# Mutations in an antibody Fv designed against UPF0102 protein CMQ46_13215

The target is UPF0102 protein CMQ46_13215 from Gammaproteobacteria.

Target sequence: MKPADRRQAGHQLESLAASWLDQQGLQLVQQNFYCRVGEIDLIMMDEDTVVFVEVRFRSRTSFVDPISSINRKKQQRIIKTALYYLQRNKISNSARCRIDVLGISSASAGNYQFEWIKNAIQT

Starting Fv, numbered sequentially along each chain: VH: EVQLVQSGAEVKKPGESLNISCKASGYSFRKDNIAWVRQLPGKGLEWMGIIFLIPNVIRYSPSFQGQVTISADKSISTAYLQWRSLKASDSAVYYCARIHPKNPSLDLWGRGTLVTVSS VL: QSVLTQPPSVSGAPGQRVTISCAGSSSINLEYNDVYWYQQLPGTAPKLLIYGNNKRPSGVPDRFSGSKSGTSASLAITGLQAEDEADYYCQSSDYSSNELVVFGTGTKVTVL

This is the structural model for those sequences.
């Protein structure tokens, strides 16, 4: 698979994640937020709660939950990026927010399975 | 009693600026997100953009990026659609609509603002 | 460019059933995105008719029904009435193209 094809495949999986979370009642605000300290895959709303989502693709044969595949250094970058986003958009520190993880694994015949862990990365 | 009240019809010349408004009435304007939709004469509906009041972010349709400015004033429950310099091709009806917080449907619509741009 | 294609028009006699299709292009996959339907009576703003593929808001008659199968969605109007003469739009999303809202091309329903 060429590098451009892998980027497009990754973008398709993040968009699939957004669609699936939308069907769960979240509303997509923004994809692929980047800053100097890190990146956030998806920013969603759960009513008045800002939800930062880390999207992880995992092997079908793995029984490890999605959060355990994210090392401490990556978790700290996600937290820092989320805090930067809240400051940049002038959202009060007392505003409700959380960081979720969505695991996606391939199933047979092009189907996908989803594991959503709410509030998976805590500050 | 719950409604979106849009500003009145506008007749303008090319090159003029314009600011049209959409005010929420009959409910608390704290959690609602507002979409703007264009309808050219005899044509279909076109999404222009959404303002998310929390987290205070504006998302433009790729087709409208850089052509208009969307904003809001939460203290008076009002969203705005602004042109710096109108073109004749901007003649249309402009709707605002509320995005439902649980399903992203446009469940409440303003009556529309007719904008006519002619020399 | 994301496109939701609808027939330009459909017609039926009073009491008949009409259907309106809504099909995604290669870039918009309705299998993974919910479909919404709007009715626009002549000279008025659009009104939400169907949300979440097949759900009706309060006040919408049950002769309006939505369905989705694979990459295609459909609105059915049974017991067609003169007041149903309007334009109908489907709507979905194409997050891969940053199009949070994509409207269909629209269908004019004519009551004969």
């Amino acid at each position: 698979m060429k590098p451009a094809d892998r980027r497009q495949a990754g973008h398709q999986l993040e968009s699939l994640a957004a669609s699936w979370l939308d069907q769960q009642g979240l509303q997509l605000v923004q994809q692929n937020f980047y800053c100097r300290v890190g990146e956030i895959d998806l920013i969603m709303m759960d009513e008045d709660t800002v939800v930062f989502v880390e999207v992880r693709f995992r092997s079908r044969t793995s029984f490890v939950d999605p959060i355990s595949s994210i090392n401490r250094k990556k978790q700290q970058r996600i937290i820092k990026t989320a805090l930067y986003y809240l400051q940049r958009n002038k959202i009060s520190n007392s505003a409700r927010c959380r960081i979720d993880v969505l695991g996606i694994s391939s199933a047979s015949a092009g189907n996908y399975q989803f594991e959503w862990i709410k509030n998976a990365i805590q500050t | 009693e719950v409604q979106l009240v849009q500003s009145g019809a506008e007749v303008k010349k090319p090159g003029e600026s314009l600011n049209i408004s959409c005010k929420a009435s009959g409910y608390s304007f704290r959690k609602d997100n507002i979409a703007w939709v264009r309808q050219l004469p005899g044509k279909g509906l076109e999404w222009m953009g959404i303002i998310f009041l929390i987290p205070n972010v504006i998302r433009y349709s790729p087709s409208f990026q850089g052509q208009v400015t969307i904003s809001a004033d939460k203290s008076i429950s009002t969203a705005y659609l602004q042109w710096r310099s109108l073109k004749a091709s901007d003649s249309a009806v402009y709707y605002c609509a509320r995005i439902h917080p649980k399903n992203p449907s446009l469940d409440l619509w303003g009556r529309g603002t007719l904008v006519t741009v002619s020399s | 460019q994301s496109v939701l294609t609808q027939p330009p028009s459909v017609s039926g006699a009073p009491g008949q059933r009409v259907t309106i299709s809504c099909a995604g292009s290669s870039s918009i996959n309705l299998e993974y995105n919910d479909v919404y339907w709007y009715q626009q009576l002549p000279g008025t703003a659009p009104k939400l008719l169907i949300y979440g593929n097949n759900k009706r808001p309060s006040g919408v008659p049950d002769r309006f029904s939505g369905s989705k199968s694979g990459t295609s969605a459909s609105l059915a109007i049974t017991g067609l009435q003169a007041e149903d003469e309007a334009d109908y739009y489907c709507q979905s999303s194409d997050y891969s193209s940053n199009e949070l809202v994509v409207f269909g091309t629209g269908t004019k329903v004519t009551v004969l």

All structures and binding effects described here come from computation, not from measurement.

Design 1. Light-chain Y32M replaces a CDR-L1 tyrosine that rests on target L16 and hydrogen-bonds through its backbone to target Q23. The mutation is expected to leave the complex about as strong as before, so the starting design remains the incumbent. Methionine keeps both contacts, although light-chain S96 loses its backbone bond to target S15. The aromatic ring appears dispensable.

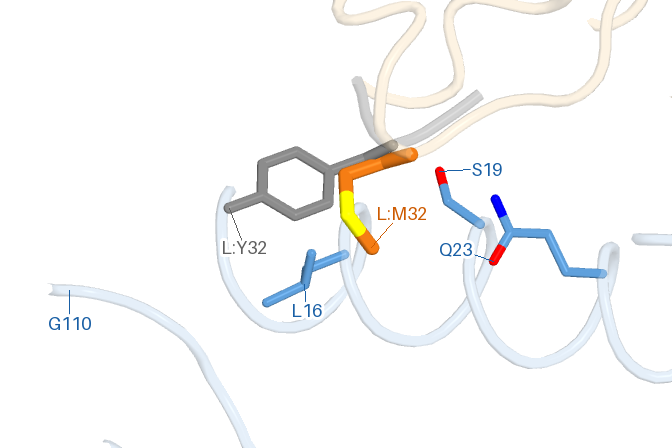
Light-chain Y32M, with the old side chain in gray, the new one in orange, and target L16, S19, Q23 and G110 in blue. Here and below, any dashes link polar atoms that lie close in one sampled model; the text counts only contacts that most of the models share.

Design 2. Heavy-chain N56A removes a CDR-H2 amide that only grazes target N89. When it is applied, binding is predicted to weaken sharply, and the incumbent stays. No reliable bound structure emerges. So faint a contact does not explain the loss, though the asparagine may help shape its loop.

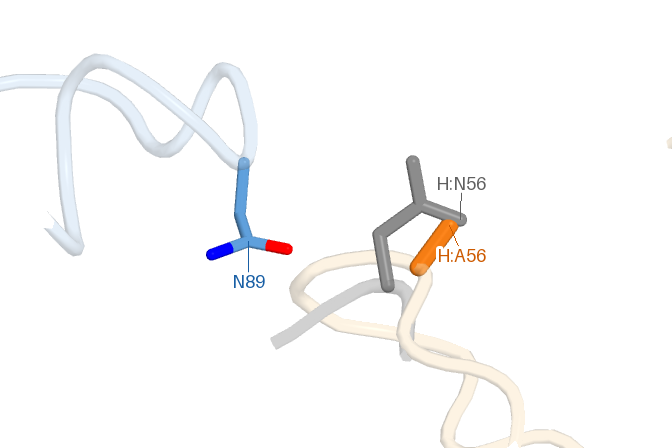
Heavy-chain N56A, overlaid on the incumbent's pose, beside target N89.

Design 3. Heavy-chain V57N puts an amide in place of a CDR-H2 valine lying against target V29. Introducing it lowers predicted affinity, and it is dropped. The asparagine still touches V29 and adds a hydrogen bond to that residue's backbone. The bond probably fails to repay the cost of drawing a polar group out of water and setting it beside a nonpolar side chain.

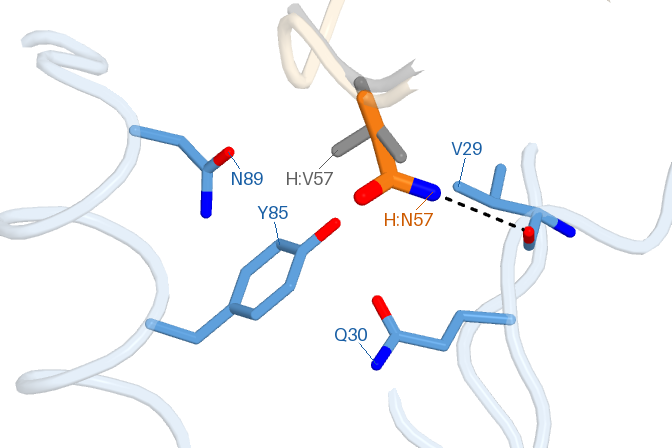
Heavy-chain V57N with target V29, Q30, Y85 and N89.

Design 4. Light-chain Y95F takes the hydroxyl off a CDR-L3 tyrosine that sits against target A18, S19 and L28 and hydrogen-bonds to target D22. With this mutation, the Fv is predicted to bind better and becomes the incumbent. Phenylalanine keeps the same neighbors, touching D22 without the bond. The ring likely supplies the useful contact, while burying the hydroxyl may cost more than its bond returns.

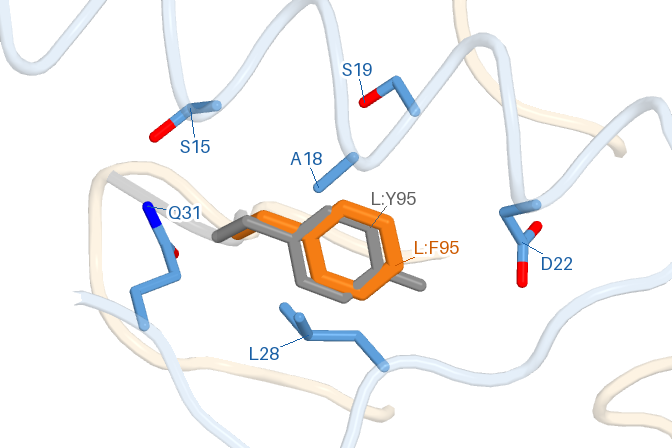
Light-chain Y95F among target S15, A18, S19, D22, L28 and Q31.

Design 5. Heavy-chain P104R + light-chain S96A changes CDR-H3 and CDR-L3. The proline scarcely reaches target D22 and Q27, and the serine's backbone bonds to target H11 and S15 in the incumbent. When you put both mutations in, predicted affinity rises, and the pair is carried forward. Arginine forms a salt bridge with target D22, bonds to its backbone and lies along target G25 and Q27. Alanine keeps only the bond to H11. The new charge pairing is the likelier cause, but neither mutation is tested alone.

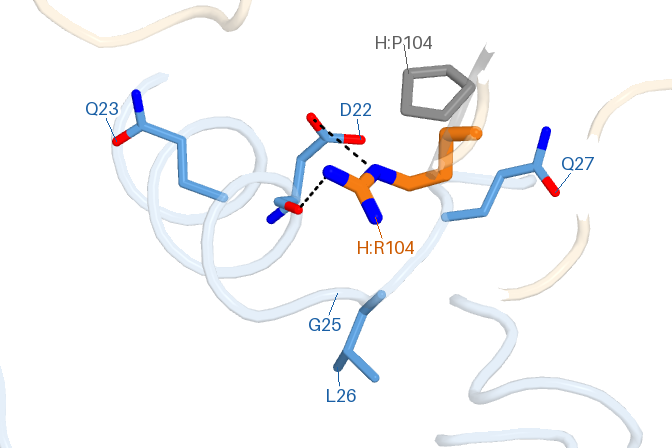
Heavy-chain P104R with target D22, Q23, G25, L26 and Q27.

Design 6. Heavy-chain P55V replaces a CDR-H2 proline that, in the incumbent, contacts target V29 and M45. If it were made, binding would be expected to improve, and this design takes over as incumbent. Valine gives up M45 and nestles among target V29, V50, Y85 and I91, while heavy-chain N56 gains a hydrogen bond to the backbone of target K90. Valine probably fits this hydrophobic patch better, and removing proline's constraint may let the loop settle.

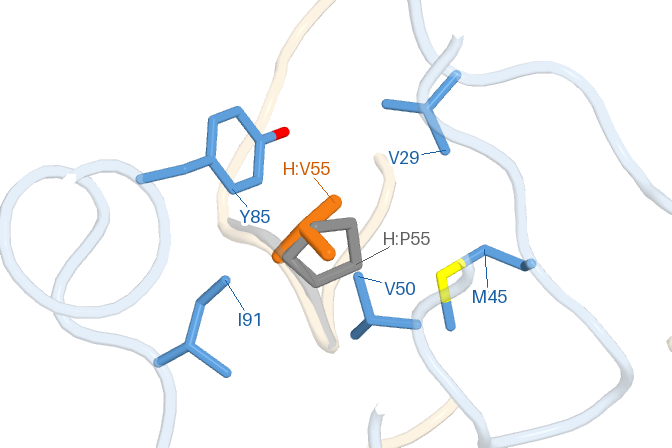
Heavy-chain P55V among target V29, M45, V50, Y85 and I91.

Design 7. Heavy-chain N33D + light-chain F95S alters a CDR-H1 asparagine that now just brushes target Q27, along with the ring that covers target A18, S19, D22 and L28. The pair is expected to weaken the complex greatly and is discarded. The model finds no dependable placement for the Fv, so there are no new contacts to read. Losing the ring is a plausible cause, but the added negative charge may also matter.

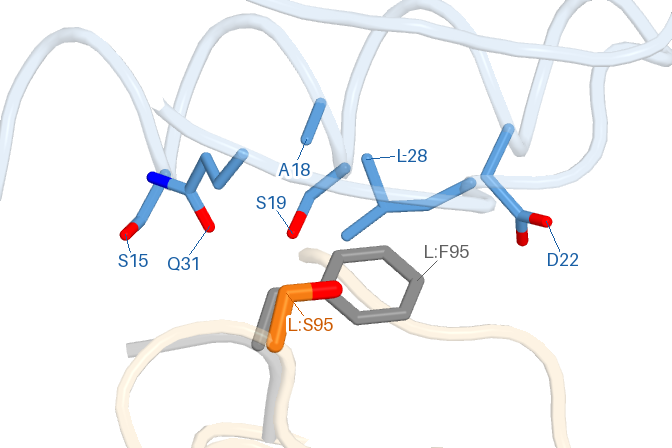
Light-chain F95S with target S15, A18, S19, D22, L28 and Q31.

Design 8. Light-chain Y32Q + A96L replaces the tyrosine on target L16 and the alanine whose backbone bonds to target H11. When both are applied, modelled binding stays about level, and the incumbent stands. Glutamine still meets L16, leucine trades the backbone bond for contact with target H11, Q12 and S15, and light-chain L100 reaches target L28. Leucine may gain little because its new neighbors are polar.

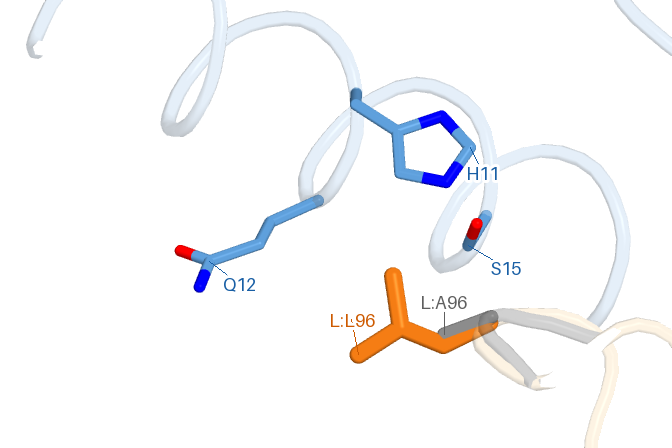
Light-chain A96L beside target H11, Q12 and S15.

Design 9. Light-chain Y32W enlarges the ring that leans on target L16. Introducing it keeps predicted affinity about the same, and it is not adopted. Tryptophan stays on L16, and its backbone bonds to target Q23. The extra ring area apparently finds little more to grip.

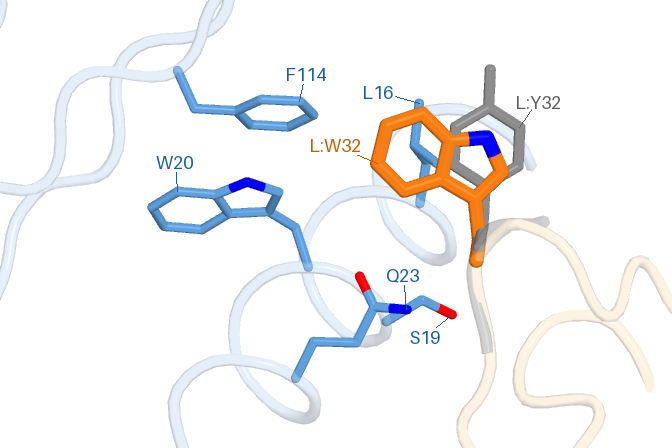
Light-chain Y32W with target L16, S19, W20, Q23 and F114.

Design 10. Light-chain Y32L swaps the same tyrosine, next to target L16, for a branched aliphatic residue. If it is made, the Fv is predicted to bind about equally well, so the incumbent stays. Leucine touches L16 and makes the backbone bond to target Q23, and light-chain L100 meets target L28. A smaller nonpolar group seems to cover L16 adequately.

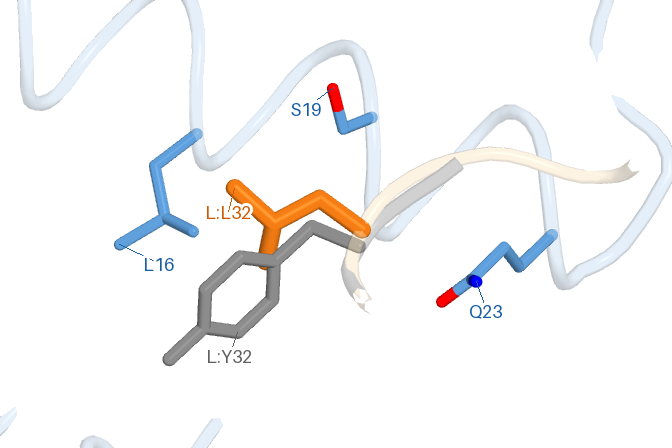
Light-chain Y32L beside target L16, S19 and Q23.

Design 11. Light-chain Y32R brings a positive charge to where tyrosine contacts target L16. When you put it in, computed affinity roughly holds, and the incumbent is unchanged. Arginine lies against L16, perhaps through its aliphatic stem. Light-chain L100 gains contact with target L28, while light-chain A96 loses its bond to target H11. The site is probably open enough for the charge to stay in water.

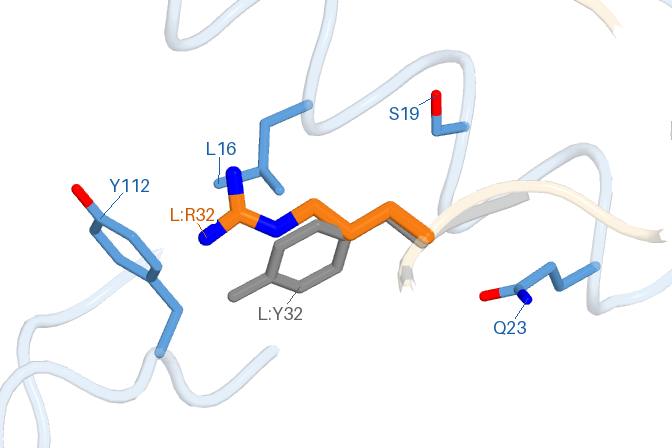
Light-chain Y32R with target L16, S19, Q23 and Y112.

Design 12. Heavy-chain F52V shrinks a CDR-H2 side chain that spans target strand residues Q27, L28 and V29. If it were made, binding would be expected to suffer, so phenylalanine stays. Valine only skims that strand and target M45. Heavy-chain V55 loses target V50 and Y85, and heavy-chain N56 loses a bond to the backbone of target N89. Gains from heavy-chain K31 to target D48 and heavy-chain R104 to target Q27 do not compensate. The ring likely both covers the strand and positions the rest of CDR-H2.

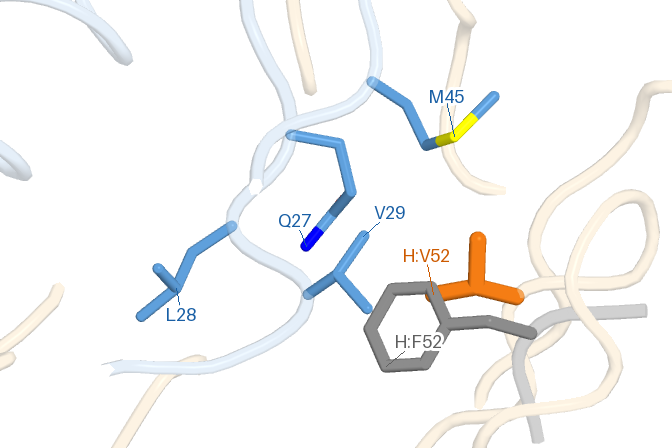
Heavy-chain F52V with target Q27, L28, V29 and M45.

Design 13. Heavy-chain F52I + light-chain F95Y replaces the ring over target Q27, L28 and V29 and restores the hydroxyl on the ring against target A18, S19, D22 and L28. The pair is expected to weaken the complex and is not kept. Isoleucine holds only V29, while tyrosine keeps its neighbors and bonds to D22 again. Heavy-chain K31 and R104 gain contacts, but heavy-chain V55 leaves target Y85, and heavy-chain N56 loses its bonds to target N89 and K90. Designs 4 and 12 suggest that both mutations contribute.

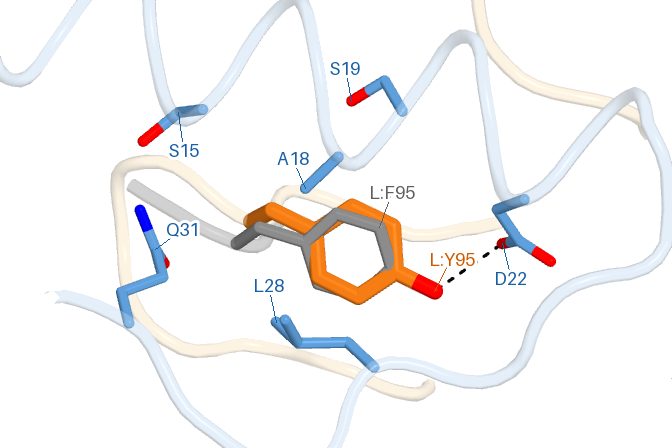
Light-chain F95Y among target S15, A18, S19, D22, L28 and Q31.

Design 14. Light-chain Y32I sets a beta-branched residue where tyrosine meets target L16. When it is applied, predicted binding remains essentially unchanged, and the incumbent is retained. Isoleucine touches target L16 and S19, with a backbone bond to target Q23. This again suggests that side-chain shape matters little here.

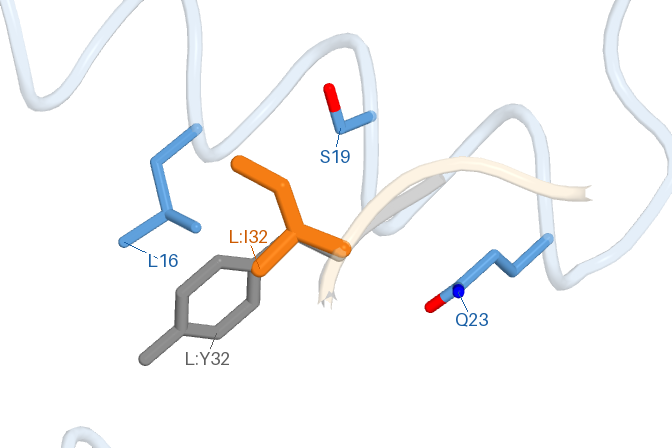
Light-chain Y32I beside target L16, S19 and Q23.

Design 15. Heavy-chain V55I + light-chain F95L lengthens the valine among target V29, V50, Y85 and I91 and replaces the ring on target A18, S19, D22 and L28. Introducing the pair lowers predicted affinity steeply, and it is rejected. Isoleucine gains target M45 but loses Y85, and leucine loses D22. Heavy-chain N56 loses its bonds to the target backbone, and heavy-chain K31 its salt bridge to target D48, although other contacts form, including a salt bridge from heavy-chain K102 to target E47. Isoleucine may displace CDR-H2 and leucine may underfill the ring's site, but their effects cannot be separated.

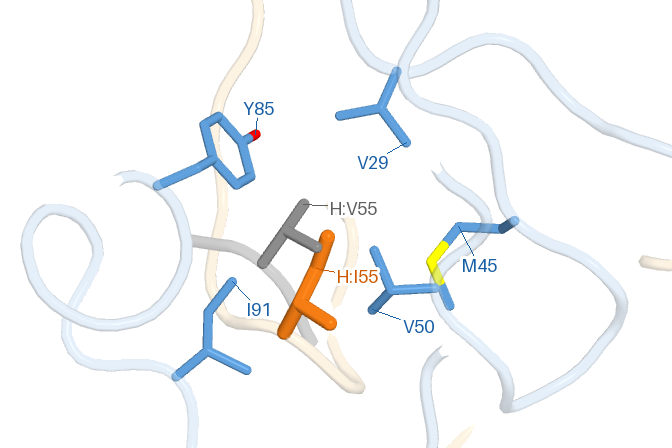
Heavy-chain V55I among target V29, M45, V50, Y85 and I91.

The best overall is design 6, which carries heavy-chain P55V + P104R and light-chain Y95F + S96A. It is predicted to bind far better than the starting Fv, and its interface is modelled with confidence.

Final sequence: VH: EVQLVQSGAEVKKPGESLNISCKASGYSFRKDNIAWVRQLPGKGLEWMGIIFLIVNVIRYSPSFQGQVTISADKSISTAYLQWRSLKASDSAVYYCARIHPKNRSLDLWGRGTLVTVSS VL: QSVLTQPPSVSGAPGQRVTISCAGSSSINLEYNDVYWYQQLPGTAPKLLIYGNNKRPSGVPDRFSGSKSGTSASLAITGLQAEDEADYYCQSSDFASNELVVFGTGTKVTVL

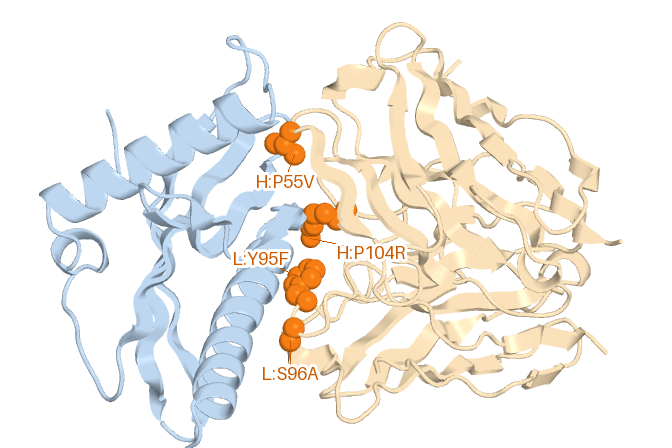
The whole final complex, with the target in pale blue, the Fv in pale orange and the side chains that differ from the start as orange spheres.

Against this target, the predictions favor a closely fitted, largely nonpolar CDR-H2. On the heavy chain, that means phenylalanine at 52 across target Q27 to V29, valine at 55 in the patch of target V29, V50, Y85 and I91, and valine at 57 beside target V29. They also favor keeping heavy-chain N56, which bonds to the target backbone in the final model.

Along the target helix that carries D22, the predictions prefer phenylalanine to tyrosine at light-chain 95. They also favor arginine at heavy-chain 104, paired with target D22, although its benefit is seen only together with light-chain S96A. Light-chain 32 accepts aromatic, aliphatic, polar and positively charged residues with no clear gain or loss.

The changes to avoid, by these predictions, are a small aliphatic residue at heavy-chain 52, alanine at heavy-chain 56 and a polar amide at heavy-chain 57. Removing the ring at light-chain 95, enlarging heavy-chain V55 and making heavy-chain 33 acidic are also suspect, though each is seen only in a pair. An added hydrogen bond does not by itself signal better predicted binding, especially where it comes at the expense of nonpolar fit.